The target, a BetI family transcriptional regulator from Actinoplanes: MTTSPTPPRRRDAARTRQLLLDVARRRFATAGYAETTVRHIADEAGVNVALISRYFVNKEGLFEAALKAGFAELRATAGDVTPGEVPETIAHQVIGQSTGAGPSNSLLLILRSSGDERADQIRLRFLHLFAEKLAKAALLQGGDPDILRAQILLSTAIGLTLMRAAHLEPLASASAEDLIAPIREIVEVLIKKNHS

The starting antibody Fv: VH: QVELVQSGAEVKKPGESLKISCKGSGYTFTDHYIGWVRQAPGKGLEWMGIIDPDDSDTRYSPSFQGQVTISADKSISTAYLQWSSLKASDTAMYYCARGLTPLYPYNFDYWGQGTLVTVSS VL: DIALTQPASVSGSPGQSITISCTGTSSDVGRYNSFSWYQQHPGKAPKLMIYEVNKRPSGVSNRFSGSKSGNTASLTISGLQAEDEADYYCSSSDLPKFRNVFGGGTKLTVL

This is the structural model for those sequences.
């Protein structure tokens, strides 16, 4: 039996990279950026800590990748969204991100203050990029995108999710069907450019 | 070793189509935006646009919106810049460049060697 | 639309320090600490020298430093050397409009 290391295949390396990201997302979300070390993440993933340097450069790079992966996961569960489907998509995300004992790990990553100025700047860049993608993909037509309106819509969806997770009734018990019409009214006000 | 390798120089006539390529290696291609920058002979740098190769989210400078198409094929780690109908004013050096971080596409840490496109009658 | 204004040229002698300025046309340009600087030698691709106002990528000499005041960024090159002769471009983001802008470039001549 050979014990010589074999160069990782592209598929194996991708799986290992993804495992590290999944662990990082959860640890950064639950314990916070400052309290999480790259060694904690590598140990939990069952891999050599040197792989974090190889795939992500450092803790900051891993945090950036974790934020981007959280966004990609949110997009995957939503699928391709037409403008008319935006309220339904928001309603389902609000419910899906507020189940269990509190906000999802993806929301905690976005919202959790790190106490670290560098990590907070990284989070702000993510939030701006997320709003840009939202504005382009679903909400804005022609001309320059309206980033402020997209940021307001994003803030509304996050706020609904947080207040639902805090058990504010009747919001916490509302079904997706209950939420769609009020959310549609908000979306229509925010993304209409040609009406008053 | 991070490397961006662009396709070779092109000599074209007005009205012809063209697609030039930029292949990234030595890093996870889908973790970084790819940008395209034009430099006309003797002129400065012009930001044309960017693409996130992971989801094909693409942004253009107003000067280039509708004039070119930026695309990517993440399965072969390659980004593209494409014209449907070239003009003489498209004569320039075209660079691809990699965004520095996964979340901030506007700082370009690695650049391709450039592709010279010459469009003349 | 934002624009970045640079002097067309600057010059200095070996060993001196020189500063290249980059001024945005809108005060919003400086709000986000998005200024970057690129060096370009003739016939070569640009090279990132400074990002986020004052950060150096790995492999860039500490003779290069960056700063800003309001909507004006500055690149300072200390201990000027012959190989520093190049064109220098600043760049900054128009974050509300999802795009980036380059300045017109500054030719540095080493006398």
């Amino acid at each position: 039996m050979t014990t010589s290391p074999t160069p990782p295949r592209r598929r194996d390396a991708a799986r290992t990279r993804q495992l590290l990201l999944d662990v990082a997302r959860r640890r950064f979300a639950t314990a916070g950026y400052a309290e999480t070390t790259v060694r904690h993440i590598a140990d939990e993933a069952g891999v050599n800590v040197a792989l974090i340097s190889r795939y992500f450069v450092n803790k900051e790079g891993l945090f950036e990748a974790a934020l981007k992966a959280g966004f990609a996961e949110l997009r995957a569960t939503a699928g391709d969204v037409t403008p008319g489907e935006v309220p339904e998509t928001i309603a389902h995300q609000v419910i899906g991100q507020s189940t269990g004992a509190g906000p999802s790990n993806s929301l905690l990553l976005i919202l959790r203050s790190s106490g670290d100025e560098r990590a907070d700047q990284i989070r702000l860049r993510f939030l701006h990029l997320f709003a840009e993608k939202l504005a382009k993909a679903a909400l804005l037509q022609g001309g320059d995108p309206d980033i402020l309106r997209a940021q307001i819509l994003l803030s509304t969806a996050i706020g609904l999710t947080l207040m639902r997770a805090a058990h504010l009734e009747p919001l916490a018990s509302a079904s997706a069907e209950d939420l769609i019409a009020p959310i549609r009214e908000i979306v229509e006000v925010l993304i209409k450019k040609n009406h008053s | 070793q991070v490397e961006l390798v662009q396709s070779g120089a092109e000599v074209k006539k007005p009205g012809e189509s063209l697609k030039i390529s930029c292949k990234g290696s030595g890093y996870t291609f889908t973790d970084h935006y790819i940008g395209w920058v034009r430099q006309a002979p003797g002129k400065g740098l012009e930001w044309m646009g960017i693409i996130d190769p992971d989801d094909s989210d693409t942004r253009y400078s107003p000067s280039f919106q509708g004039q070119v198409t930026i695309s990517a094929d993440k399965s072969i780690s390659t980004a593209y810049l494409q014209w449907s109908s070239l003009k003489a004013s498209d004569t320039a050096m075209y660079y691809c460049a990699r965004g520095l971080t996964p979340l901030y596409p506007y700082n370009f840490d690695y650049w391709g060697q450039g592709t010279l496109v010459t469009v003349s009658s | 639309d934002i624009a970045l204004t640079q002097p067309a040229s600057v010059s200095g002698s070996p060993g001196q320090s020189i500063t290249i300025s980059c001024t945005g046309t809108s005060s919003d340009v400086g709000r986000y600490n998005s200024f970057s600087w690129y060096q370009q030698h003739p016939g070569k691709a640009p090279k990132l020298m400074i990002y986020e106002v004052n950060k150096r990528p790995s492999g860039v000499s500490n003779r290069f430093s960056g700063s800003k005041s309001g909507n004006t960024a500055s690149l300072t090159i200390s201990g000027l050397q012959a190989e520093d002769e190049a064109d220098y471009y600043c760049s900054s983001s128009d974050l509300p409009k999802f795009r980036n802008v380059f300045g017109g470039g500054t030719k540095l001549t080493v006398l």

The site was a largely helical surface, with basic residues (Arg17, Lys68, Arg125, Lys133, Lys136) mixed among acidic ones (Glu64, Glu132) and hydrophobic ones (Phe126, Leu129). In the starting design, CDR-H2 faced Lys133 and its neighbours, CDR-H3 lay against Glu64, Arg125 and Phe126, and CDR-L3 reached His128 and Glu132. Antibody residues are marked VH or VL and numbered sequentially along each chain, and unmarked residues are the target's. All structures and outcomes came from comparing computed complexes, and none was measured.

Round 1 tried VH Pro102→Asn in CDR-H3, and the variant was predicted to bind more weakly than the start. The proline had rested against Glu64, whereas the asparagine variant could not be placed reliably. Proline restricts the backbone, so the mutation may have loosened the loop as well as removing a nonpolar surface. The start remained the running best.

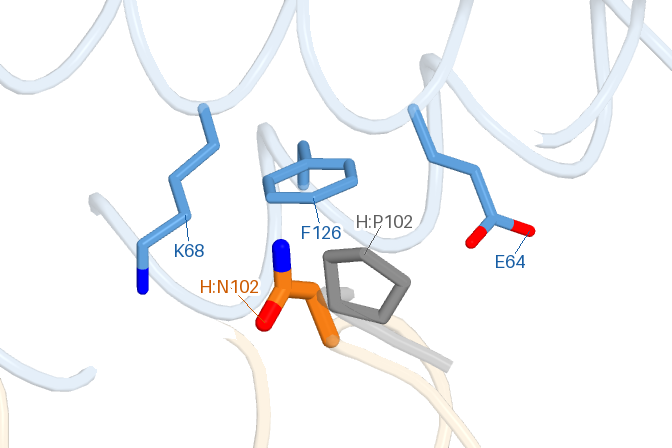
VH Pro102→Asn, with the old side chain in gray, the new one in orange, and target residues Glu64, Lys68 and Phe126 in blue. Throughout, dashed lines are the polar contacts of just the one model drawn; the text counts only contacts that most of the models share.

In round 2, VH Leu103→Val in CDR-H3 was predicted to be neutral. Leucine had packed against Glu64, Leu67, Lys68 and Phe126. Valine kept Glu64 and Phe126 but traded the others for Ile122 and Arg125. This suggested that leucine's extra reach contributed little, and the mutation was not carried forward.

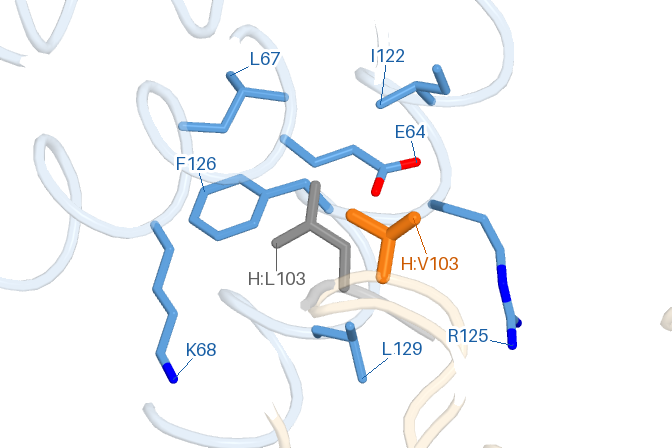
VH Leu103→Val among Glu64, Leu67, Lys68, Ile122, Arg125 and Phe126.

Round 3 made VH Arg59→Ser in CDR-H2, which was predicted to boost binding. Arginine had lain against Glu132 and formed a salt bridge with it, while serine hydrogen-bonded to Lys136 instead. A salt bridge can be a poor bargain when like charges are close, and the arginine may have paid for sitting near Lys133 and Lys136. This variant became the running best.

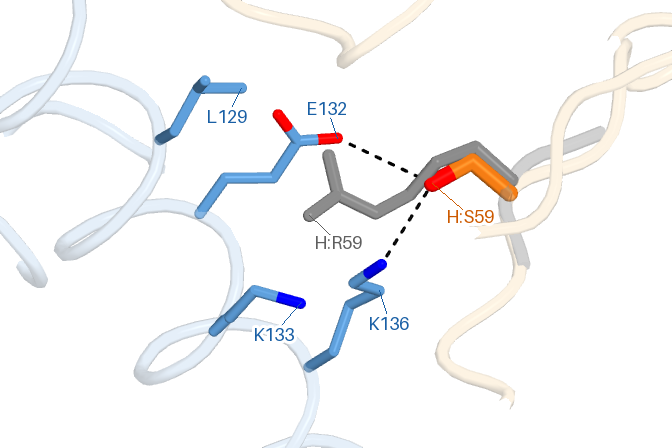
VH Arg59→Ser beside Glu132, Lys133 and Lys136.

VL Phe98→Arg, in CDR-L3, followed in round 4 and left the design far less likely to bind, by the model. In the running best, the ring had packed against Glu132, Ala135 and Ile147. No dependable arrangement emerged with arginine. Although Glu132 offered an opposite charge, the patch seemed to need a flat, nonpolar partner, and phenylalanine was kept.

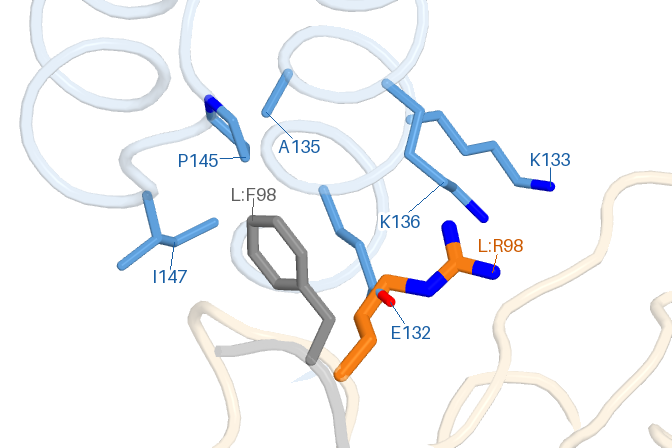
VL Phe98→Arg, laid onto the earlier design's pose, near Glu132, Ala135, Pro145 and Ile147.

Round 5 returned to CDR-H2 with VH Ser59→Lys, and the result was expected to be a much weaker binder. Serine's hydrogen bond to Lys136 gave way to a complex too uncertain to interpret. Both long, positive side chains had now fared worse than serine here, consistent with repulsion from the target's lysines or with crowding. Serine stayed.

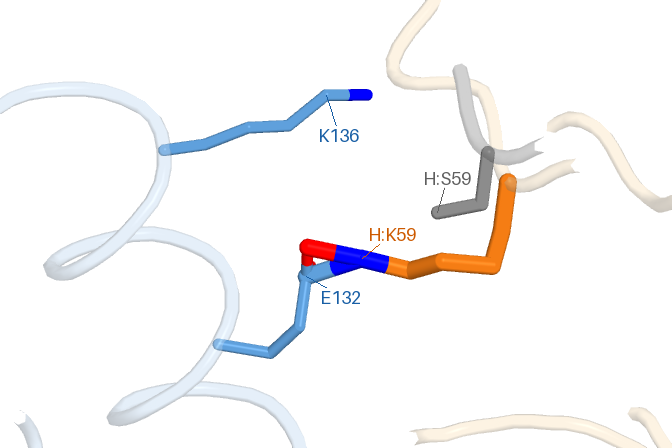
VH Ser59→Lys with Glu132 and Lys136.

In round 6, VH Tyr33→Asp in CDR-H1 was predicted to be strongly deleterious. The tyrosine had hydrogen-bonded to Lys133 at the start, but in the running best it only grazed Leu129 and Lys133. The aspartate variant had no convincing placement and was dropped. Such light contacts did not explain so large a loss, though the ring may have supported the neighbouring loops.

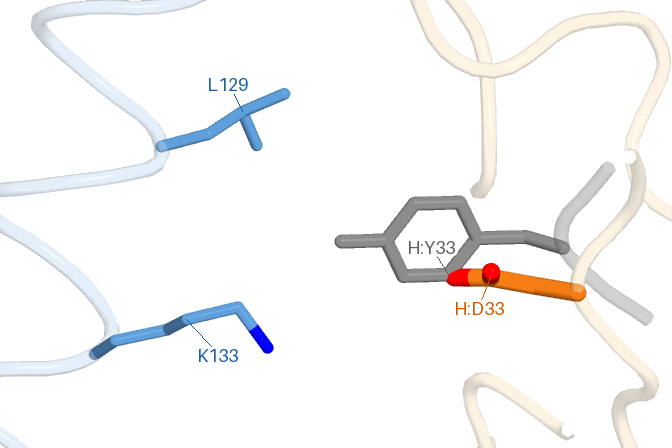
VH Tyr33→Asp next to Leu129 and Lys133.

Round 7 introduced VH Asp55→Leu in CDR-H2 and was predicted to diminish binding sharply. Aspartate had formed salt bridges with Arg75 and Lys133, and with leucine the model could not settle on a binding geometry. Leucine has a similar branched shape but no charge, so the likely cost was leaving those basic residues without their partner. The running best was unchanged.

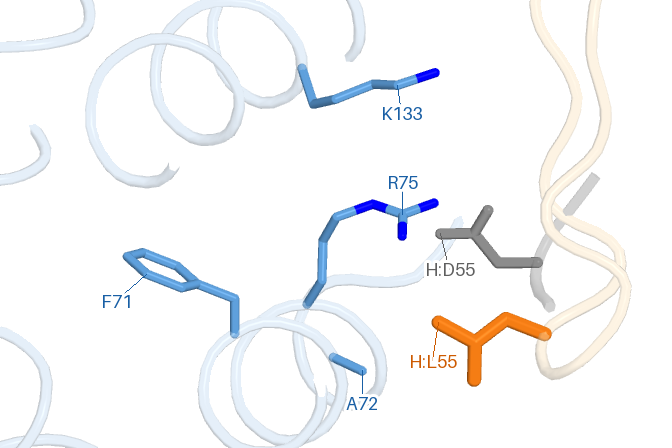
VH Asp55→Leu near Phe71, Ala72, Arg75 and Lys133.

With VH Asp57→Thr, also in CDR-H2, the round 8 design was predicted to bind more weakly. Salt bridges to Lys133 and Lys136 were reduced to a hydrogen bond with Lys133. Elsewhere, the hydrogen bonds from VH Ser59 to Lys136 and from VH Tyr106 to Glu132 disappeared, and VL Phe98 lost touch with Ala135. New packing of VH Pro102 on Ala65 and VH Leu103 on Lys68 apparently did not compensate. The negative charge seemed to help seat this whole side of the interface, and aspartate was retained.

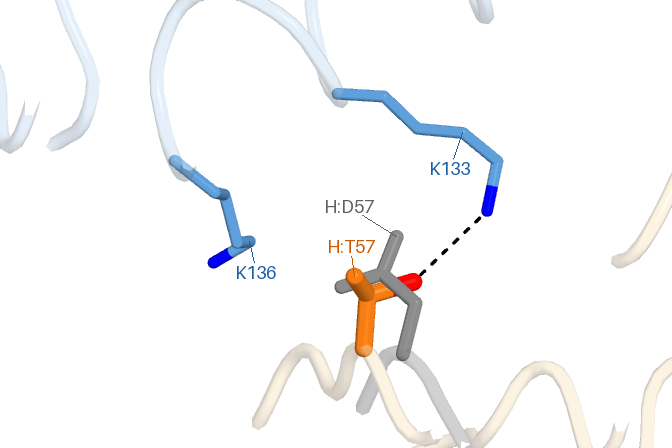
VH Asp57→Thr facing Lys133 and Lys136.

Round 9 tested VL Pro96→Trp in CDR-L3, giving a design that was less likely to bind, by the model. Proline had only brushed Ile147, and the tryptophan variant's position was uncertain, so the contacts offered little explanation. Altered loop shape or the bulk of the indole ring could have been responsible. The mutation was set aside.

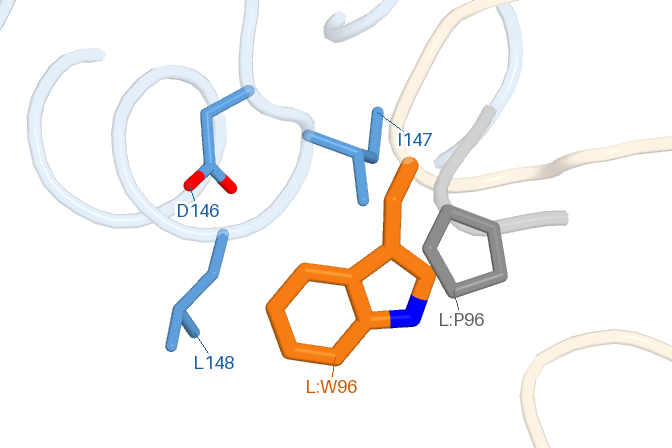
VL Pro96→Trp alongside Asp146, Ile147 and Leu148.

In round 10, VH Leu103→Ser in CDR-H3 gave a design predicted to bind more tightly. In the running best, leucine had packed against Glu64, Leu67, Ile122, Phe126 and Leu129. Serine lay against Arg125 and Phe126 and made both backbone and side-chain hydrogen bonds with Glu64. VH Pro102 also gained contact with Phe126 and VL Glu52 hydrogen-bonded to Gln121, while VH Thr30 lost a backbone hydrogen bond to Lys68. Together with the neutral valine result, this suggested that hydrogen bonding to Glu64 was worth more here than hydrophobic bulk. The mutation joined VH Ser59 in the running best.

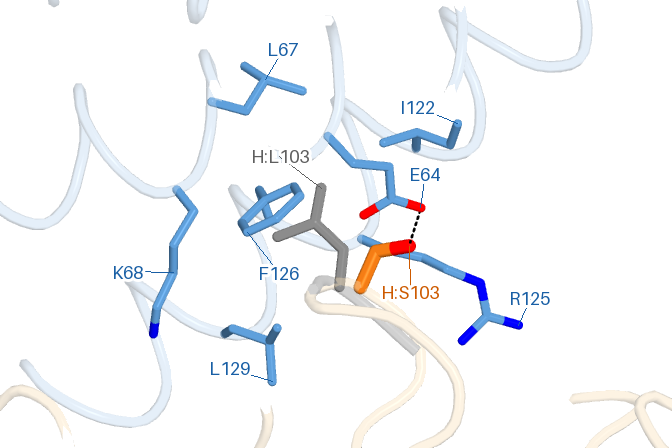
VH Leu103→Ser amid Glu64, Leu67, Ile122, Arg125, Phe126 and Leu129.

Round 11 made VH Ser103→Lys, and the variant was expected to be a far weaker binder. The hydroxyl that had bonded to Glu64 was gone, and no trustworthy complex was obtained. Lysine could in principle pair with Glu64, but it was probably too long for this space and would have brought positive charge close to Arg125. Serine was kept.

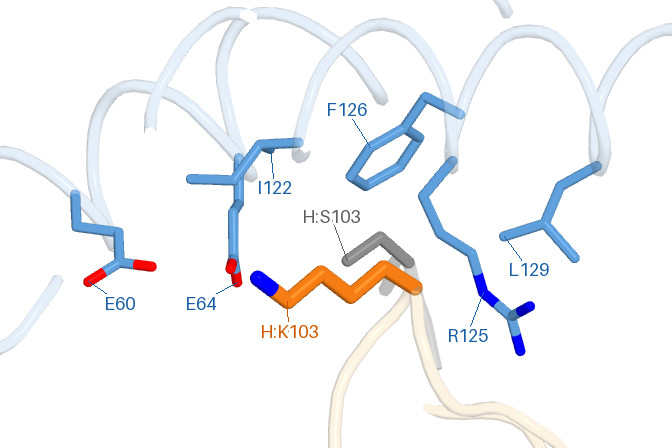
VH Ser103→Lys with Glu60, Glu64, Arg125 and Phe126.

VH Thr101→Arg, the CDR-H3 mutation of round 12, was predicted to leave binding about the same. Threonine's hydrogen bond to Glu64 became a salt bridge with added packing, but the arginine also approached the like charge of Arg118. Elsewhere, VH Ser59 gained a hydrogen bond to Glu132 and VL Glu52 lost its bond to Gln121. The gains and costs appeared to cancel, and threonine remained.

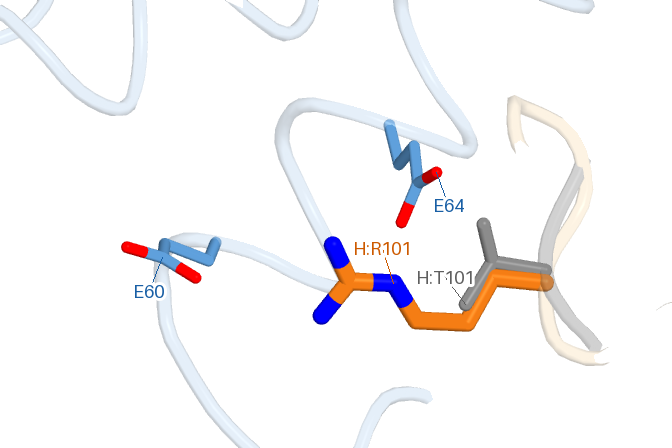
VH Thr101→Arg beside Glu60 and Glu64.

Round 13 tried VH Ser103→Arg, which was predicted to be severely deleterious. Serine had fitted against Glu64, Arg125 and Phe126, whereas the arginine variant could not be positioned with any certainty. As with lysine, length and positive charge were the plausible causes, since uncharged leucine and valine had been tolerated. The running best stood.

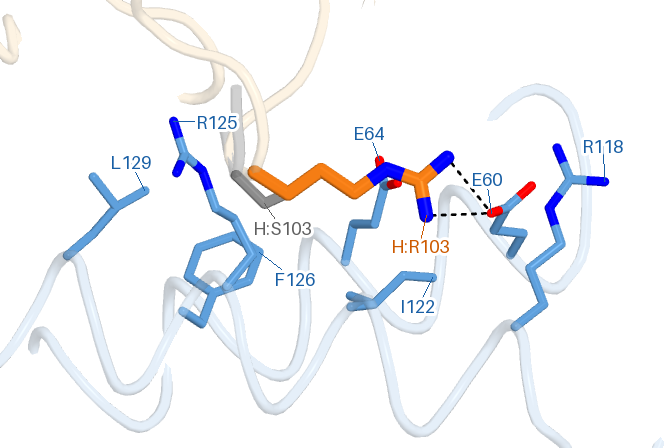
VH Ser103→Arg near Glu64, Arg118, Arg125 and Phe126.

In round 14, VH Tyr104→Glu in CDR-H3 was predicted to be beneficial. Tyrosine had packed against Arg125, and glutamate preserved that contact while adding a salt bridge. VH Ser103 also gained a hydrogen bond to Arg125, although VL Glu52 lost its bond to Gln121. A carboxylate seemed to suit this arginine better than an aromatic ring did, and the mutation was kept.

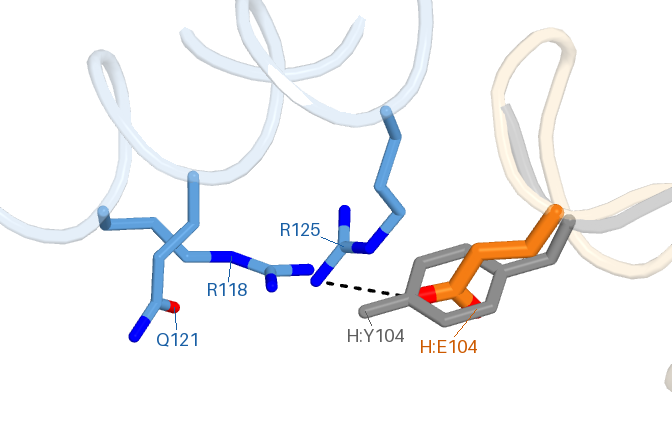
VH Tyr104→Glu with Arg118, Gln121 and Arg125.

The best design overall combined VH Arg59→Ser, VH Leu103→Ser and VH Tyr104→Glu. It was expected to be a much stronger binder than the start, although its interface was modelled with only moderate confidence.

Its sequence: VH: QVELVQSGAEVKKPGESLKISCKGSGYTFTDHYIGWVRQAPGKGLEWMGIIDPDDSDTSYSPSFQGQVTISADKSISTAYLQWSSLKASDTAMYYCARGLTPSEPYNFDYWGQGTLVTVSS VL: DIALTQPASVSGSPGQSITISCTGTSSDVGRYNSFSWYQQHPGKAPKLMIYEVNKRPSGVSNRFSGSKSGNTASLTISGLQAEDEADYYCSSSDLPKFRNVFGGGTKLTVL

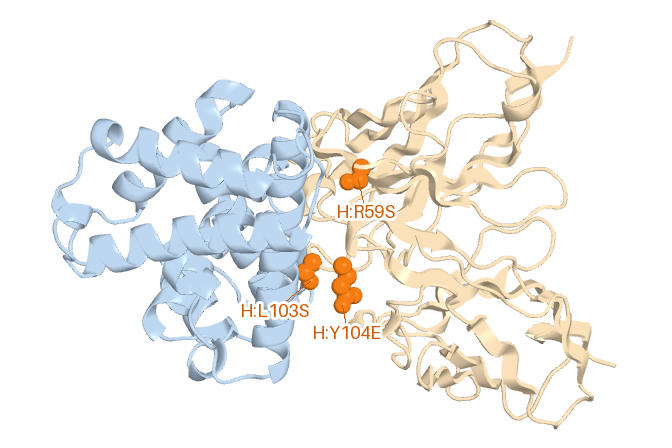
The whole final complex, with the target in pale blue, the antibody in pale orange, and side chains that differ from the start as orange spheres.

Overall, the predictions favored acidic side chains facing the target's basic residues: VH Asp55 and VH Asp57 against the cluster of Arg75, Lys133 and Lys136, and VH Glu104 against Arg125. Salt bridges from VH Asp31, VH Asp52 and VL Glu52 fitted the same pattern, though those positions were never varied. Small hydrogen-bonding side chains were preferred at VH 59, by Lys136, and at VH 103, between Glu64 and Arg125. The predictions also favored keeping the aromatic rings of VL Phe98 and VH Tyr33, and the prolines at VH 102 and VL 96. They argued against removing the charge at VH 55 or VH 57, and against placing long, positive side chains at VH 59, VH 103 or VL 98, even with a target glutamate within reach.